Client: How can a helical minibinder grip a site where greasy side chains sit among exposed backbone groups that need hydrogen bonds? The target is a Moraxellaceae 2-amino-4-hydroxy-6-hydroxymethyldihydropteridine diphosphokinase.

Target: MRYWLALGSNDQPQPALDFACASLERLGAVHVSSRYEFPPRSGIGVDYINMAVQLDSAMGIDRLRQHIFELETTAGRIRRSNTVRLDIDLIAWQEEGQAVVFDPNRFPLPQDVVLPMQEIWQECTISLQQFART

Starting binder: KKFEEEKKKVKKKYYEKMQELFKELMASMDDSQKAKMSEISAKLMLNLLNAADKPEAELKAIFEKLKKEAKEFAEKLKQ

Folding the sequences together gives this model.
Amino acid sequence: MRYWLALGSNDQPQPALDFACASLERLGAVHVSSRYEFPPRSGIGVDYINMAVQLDSAMGIDRLRQHIFELETTAGRIRRSNTVRLDIDLIAWQEEGQAVVFDPNRFPLPQDVVLPMQEIWQECTISLQQFART
Amino acid sequence: KKFEEEKKKVKKKYYEKMQELFKELMASMDDSQKAKMSEISAKLMLNLLNAADKPEAELKAIFEKLKKEAKEFAEKLKQ
């Protein structure tokens, strides 16, 4: 299975994203984007750091969703405010030899997903760039 | 709100139409052809879904353009 994940954090974001990446690397091969800074979509609070991850793993989608929930919970264990220590969104996935399956509820993609994702999803870079910088 | 629910229904409608198109095109393909088709299918579906907030008439026009591209690519794979 290949997975495309969007990661974000506005509470100690570098260690939180380091934790997320290290944990995902234990599941399989990862390709990661640069980290980008964005204002919160709500306009309230501190800026986010966002990145994208492509994960190749034998883990099935239902188990990956449960694992993501556990990672988010672990990262947020010492939560003290309305901040988001770690948010991991599953955007799309693919079985080998099959068409990519998308989560249509994630679309249209926000800029904090588009910009990191265009670095790592090479088949879709041109399409993603059309939605960047608008 | 009722307007937002209609947008979600239109997005789902064209997503499902595009999925069905790819399923139909790939049904007659071998593994090598499927691999090439799956790459372009991701590109085309991404273009469709990121236009999903546009008025339905525009989304329909985008869908018809992407459908033509998909069919032309599938024909090239058959030679």

Consultant: It must cover those side chains without burying polar groups unpaired. All structures and outcomes here are computed, not measured.

Client: The starting binder is our baseline. Its Lys43, on helix 2, grazes target Glu123, Cys124 and Ser127. What about Lys43 to Phe?

Consultant: It is predicted to be tolerated, with no gain, so the baseline stays. Phe43 rests against target Glu123 and Ser127, but binder Asn47 loses its hydrogen bond to Ser127, perhaps an even trade.

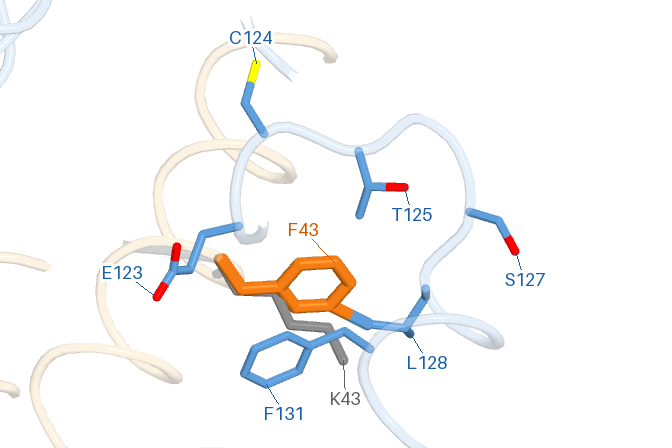
Lys43 (gray) to Phe (orange), with target residues including Glu123 and Ser127 in blue. The close-ups each come from a single predicted structure, whose polar contacts are dashed; a bond that most other predictions lack is treated as absent in the text.

Client: And Lys43 to Leu with Leu49 to Ile? Leu49, also on helix 2, lies against target Phe102 and Phe107.

Consultant: The pair ranks far lower. No reliable binding geometry emerges, and the changes cannot be judged separately.

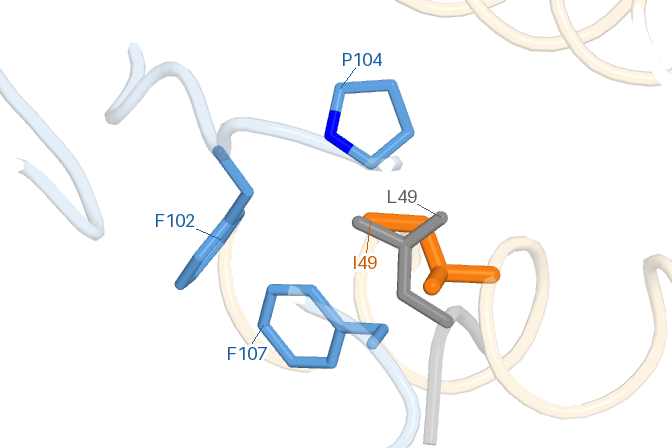
Leu49 to Ile beside target Phe102 and Phe107.

Client: On helix 1, Lys11 hydrogen-bonds to the target backbone at Pro104 and Phe107. Lys11 to Trp?

Consultant: A predicted loss, with the binder's placement uncertain. The bulky indole may not fit beside this loop.

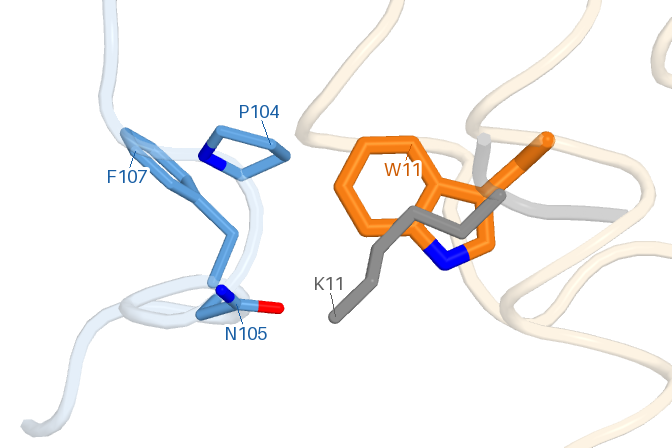
Lys11 to Trp near target Pro104, Asn105 and Phe107.

Client: What about Leu49 to Ala alone, facing those two target phenylalanines?

Consultant: It is predicted to be severely damaging, and no convincing complex forms. Alanine is probably too short to cover the rings.

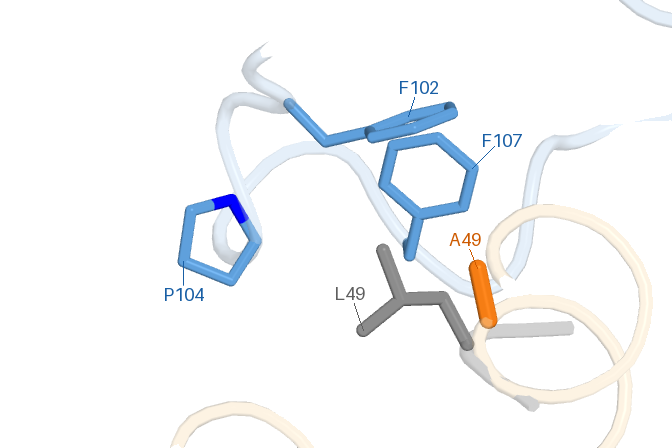
Leu49 to Ala, overlaid on the earlier pose, with target Phe102 and Phe107.

Client: Glu39, on helix 2, touches target Glu123. How does Glu39 to Asp fare with Leu49 to Asn?

Consultant: It badly underperforms in silico, without a dependable pose. A polar amide likely suits the aromatic patch poorly, though Asp39 may contribute.

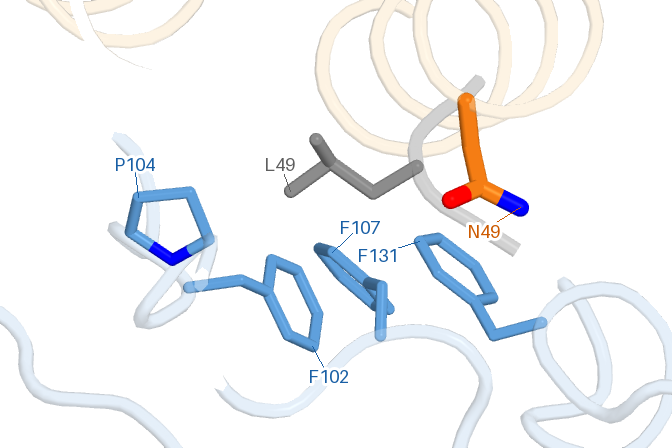
Leu49 to Asn with target Phe102, Phe107 and Phe131.

Client: Tyr15, on helix 1, contacts target Phe102 and Pro104 and hydrogen-bonds to the Phe102 backbone; binder Lys34 brushes target Gly97. What of Tyr15 to Trp, Lys34 to Val and Glu39 to Phe?

Consultant: That is expected to be a much weaker binder. Its docking is unresolved, so losing the tyrosine hydroxyl is only one possible cause.

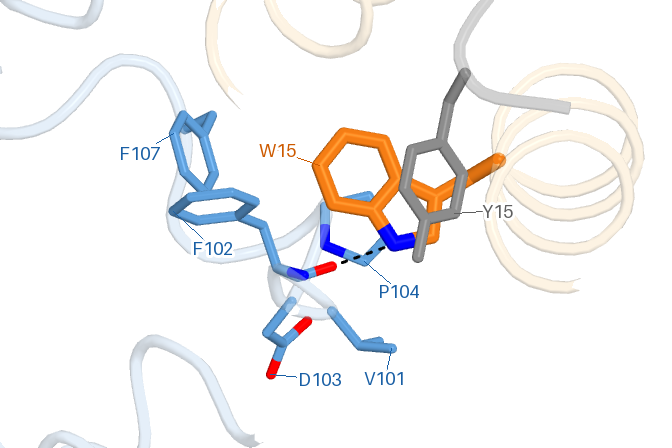
Tyr15 to Trp beside target Phe102 and Pro104.

Client: On helix 2, Ser41 skims target Ala99 and Val100, and Ala42 sits against Val100. Ser41 to Met, Ala42 to Trp and Leu49 to Val?

Consultant: A large predicted loss, with no trustworthy placement. Crowding by tryptophan or valine's shorter reach could be responsible.

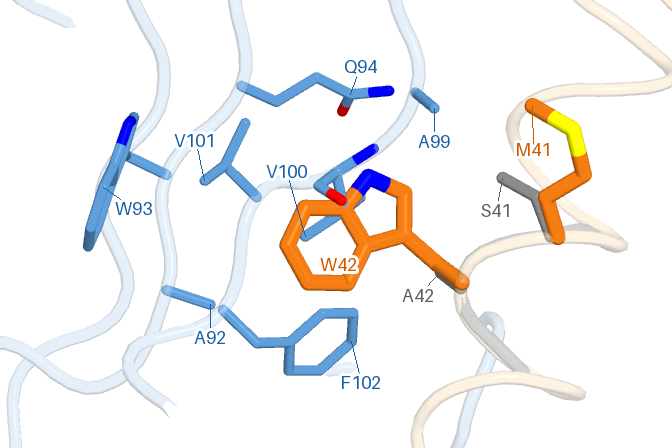
Ala42 to Trp and Ser41 to Met, overlaid on the earlier pose, near target Ala99 and Val100.

Client: Asn50, on helix 2, hydrogen-bonds to the target's Leu109 backbone and touches its Phe131. Asn50 to His?

Consultant: It ranks higher and becomes the baseline. His50 keeps both interactions and adds packing against target Phe107, Pro108 and Leu109. Imidazole probably helps by combining a polar nitrogen with a flat face. Elsewhere, binder Gln19 gains a hydrogen bond to the target's Val100 backbone, while binder Asn47 loses its bond.

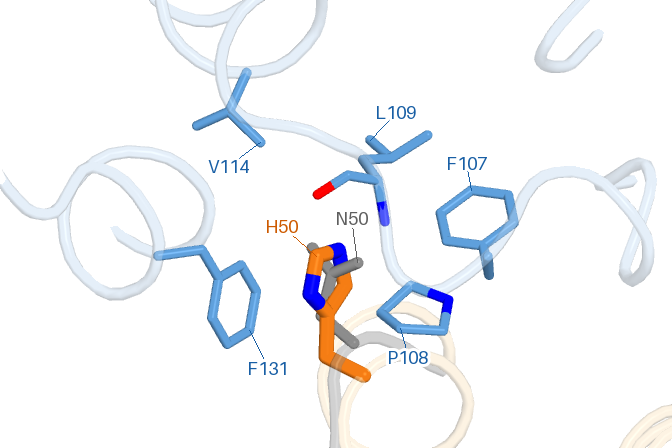
Asn50 to His among target Phe107, Pro108, Leu109 and Phe131.

Client: On the same helix, Met37 has no lasting target contact, while Ser38 hydrogen-bonds to target Gln94 and the Gln98 backbone. Met37 to Phe with Ser38 to Ala?

Consultant: The pair is predicted to be advantageous and is carried forward. Phe37 makes no steady contact and Ala38 gives up the bonds, so contacts don't explain it. Alanine's preference for helices might help.

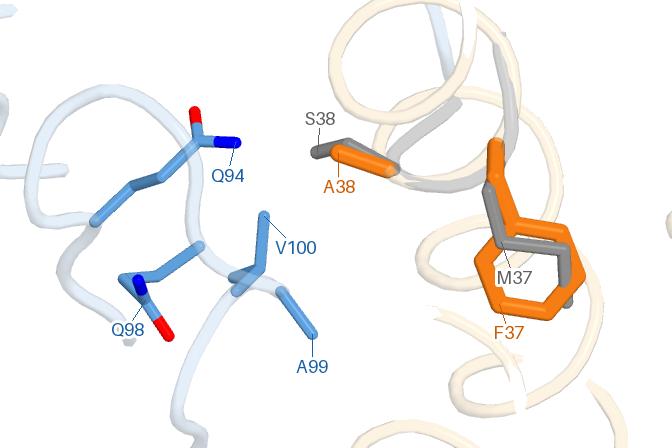
Ser38 to Ala and Met37 to Phe, with target Gln94 and Gln98.

Client: What about Lys11 to Met, where lysine bonds to the target's loop backbone?

Consultant: It ranks about level, leaving the baseline unchanged. Met11 has no stable contact, suggesting those bonds are dispensable and tryptophan's problem is bulk.

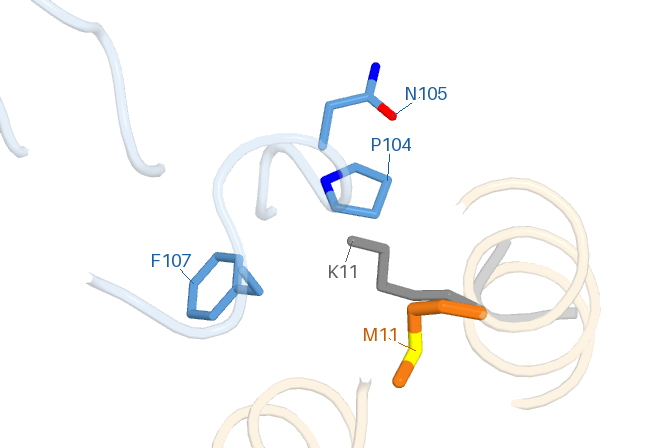
Lys11 to Met near target Pro104 and Phe107.

Client: On helix 2, Met45 touches target Phe102, and Leu46 nestles among target Phe102, Phe107, Cys124 and Leu128. Ala42 to Gly, Met45 to Gln and Leu46 to Phe?

Consultant: This round ranks far lower. Gly42 loses target Val100, although Gln45 bonds to that residue's backbone, and Phe46 trades target Phe102 and Cys124 for Ile126 and Phe131. Altered packing or a glycine-loosened helix could explain it.

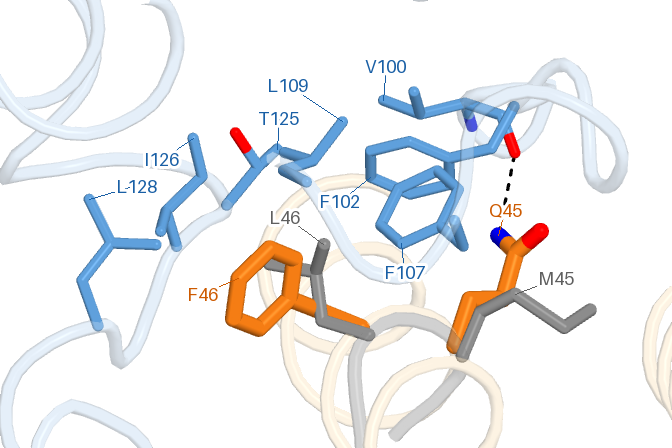
Leu46 to Phe and Met45 to Gln, with target Val100, Phe102, Phe107 and Leu128.

Client: And Tyr15 to Arg alone, replacing the ring against target Phe102 and Pro104?

Consultant: It is predicted to be very damaging. Arg15 keeps the backbone bond and touches target Val101 and Pro104, but no longer packs against Phe102. The hydrogen bond alone seems insufficient.

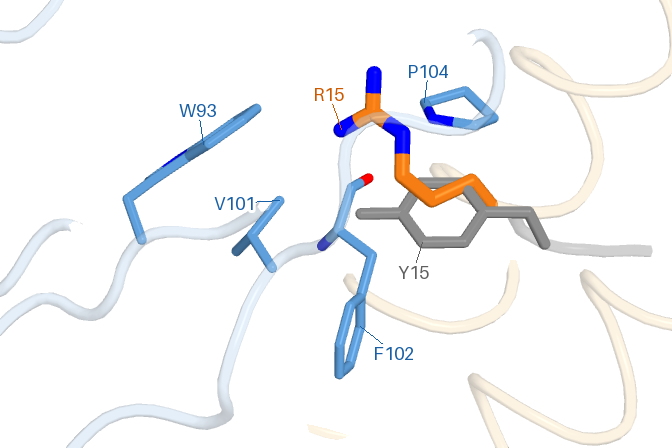
Tyr15 to Arg beside target Val101, Phe102 and Pro104.

Client: What if Lys11 to Met accompanies His50 to Phe, replacing the ring bonded to target Leu109?

Consultant: The predicted loss is large. The binder shifts, with Met11 on target Phe107 and Phe50 on target Val114 and Gln118. Since Met11 alone is tolerated, suspicion falls on Phe50, whose ring cannot make that backbone bond.

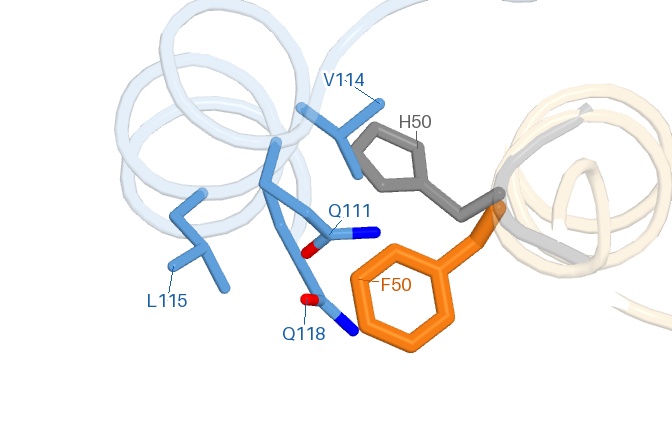
His50 to Phe, with the old binder overlaid on the new pose, near target Val114 and Gln118.

Client: Asn47, on helix 2, now only brushes target Ser127, Gln130 and Phe131, and Ala42 still meets target Val100. Ala42 to Ile with Asn47 to Glu?

Consultant: Together they underperform heavily in silico. Ile42 reaches target Cys124 as well as Val100, while Glu47 grazes target Phe131. A branched side chain may be too big at position 42, though that change isn't isolated.

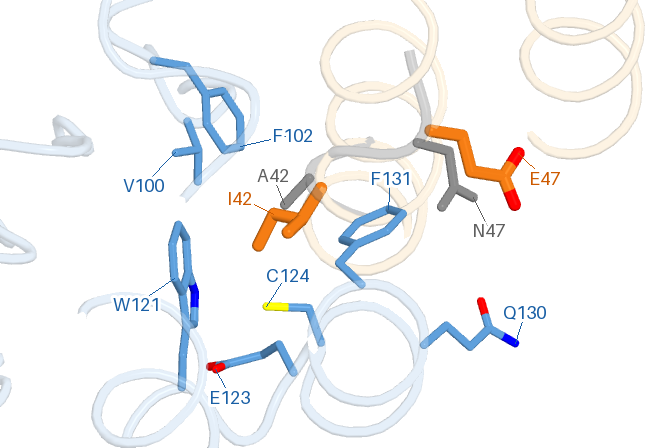
Ala42 to Ile and Asn47 to Glu, with target Val100, Cys124 and Phe131.

Client: Binder Leu49 now touches target Pro104 and both phenylalanines, while Lys43 remains peripheral. Lys43 to Glu with Leu49 to Gln?

Consultant: A far weaker binder is expected, with no credible pose. Glutamine may suit the greasy patch poorly, and Glu43 might repel target Glu123.

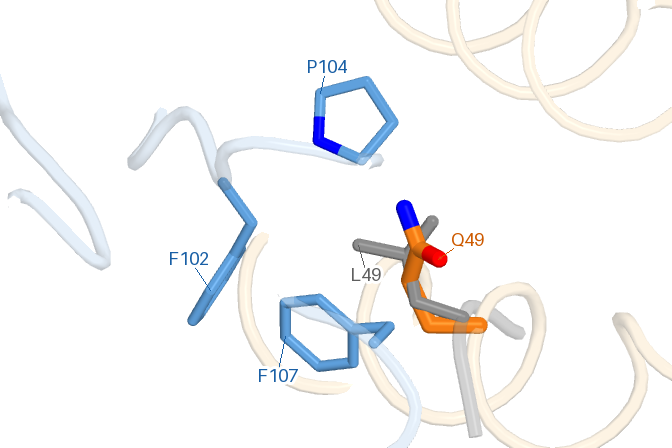
Leu49 to Gln facing target Phe102, Pro104 and Phe107.

Client: Lys8, on helix 1, scarcely reaches target Asn105. How about Lys8 to Leu, Met45 to Thr and Asn47 to Val?

Consultant: They rank much lower. Leu8 stays marginal, Thr45 retains target Phe102, and Val47 meets target Ile126, Ser127, Leu128 and Phe131. However, binder Leu46 loses target Leu128, so the new packing may disturb a better arrangement.

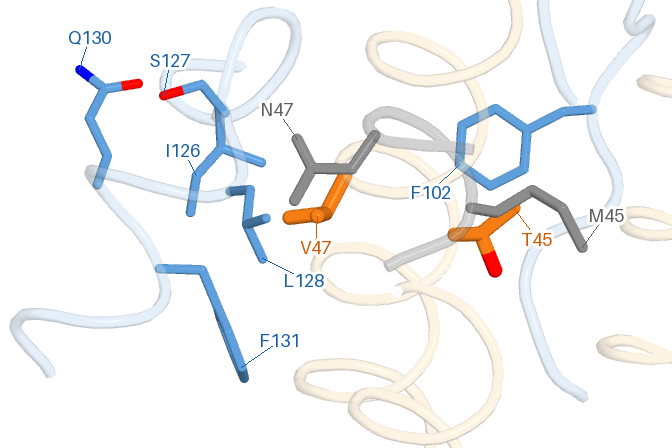
Asn47 to Val and Met45 to Thr, with target Phe102, Leu128 and Phe131.

Client: Gln19, on helix 1, bonds to the target's Val100 backbone; Glu58, on helix 3, has no regular contact. Gln19 to Met, Asn47 to Glu and Glu58 to Gln?

Consultant: This round outperforms the baseline in silico and replaces it. Met19 lies against target Val101, Glu47 skims target Phe131, and Gln58 stays unengaged. The hydrophobic contact may help, but credit belongs to the set. Glu47's presence here also points toward Ile42 in the earlier loss.

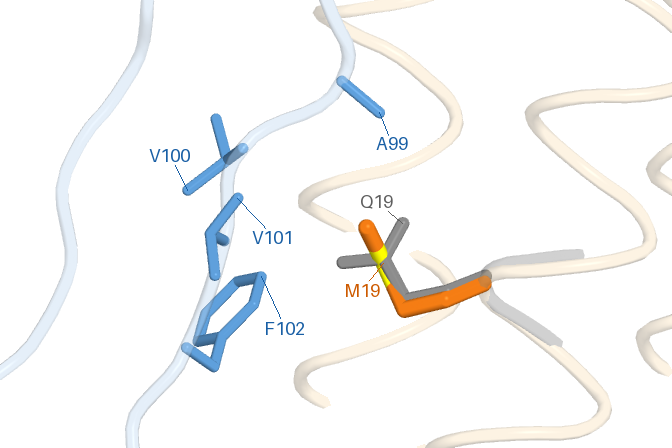
Gln19 to Met beside target Val100 and Val101.

Client: Which design ranks highest overall?

Consultant: That one, far above the start. It carries Gln19 to Met, Met37 to Phe, Ser38 to Ala, Asn47 to Glu, Asn50 to His and Glu58 to Gln.

Final binder: KKFEEEKKKVKKKYYEKMMELFKELMASMDDSQKAKFAEISAKLMLELLHAADKPEAQLKAIFEKLKKEAKEFAEKLKQ

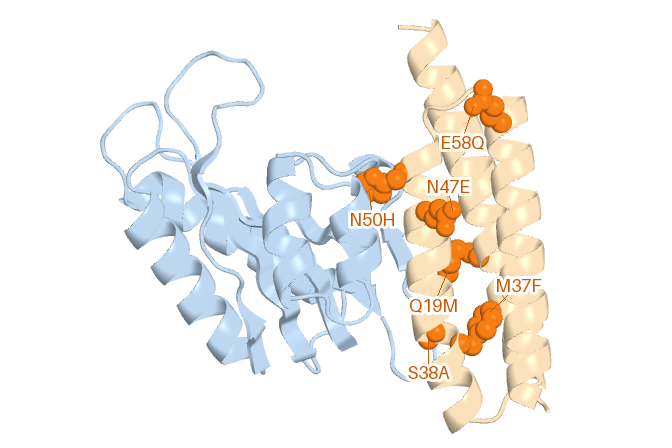
The final complex, with the target pale blue, the binder pale orange and changed side chains as orange spheres.

Client: So what does this target want?

Consultant: The predictions favor a hydrophobic center of binder Met45, Leu46 and Leu49 over the target's Phe102 and Phe107 patch, with the clearest evidence for Leu49. Flanking it, they favor rings that both pack and hydrogen-bond to target backbone: Tyr15 and His50. Binder position 42 seems to suit alanine, position 11 accepts lysine or methionine, and Met19, Phe37 and Ala38 are supported only in combinations. They argue against shrinking Leu49, arginine at 15 and tryptophan at 11, and more tentatively against polarity at 49, bulk at 42 and phenylalanine at 50.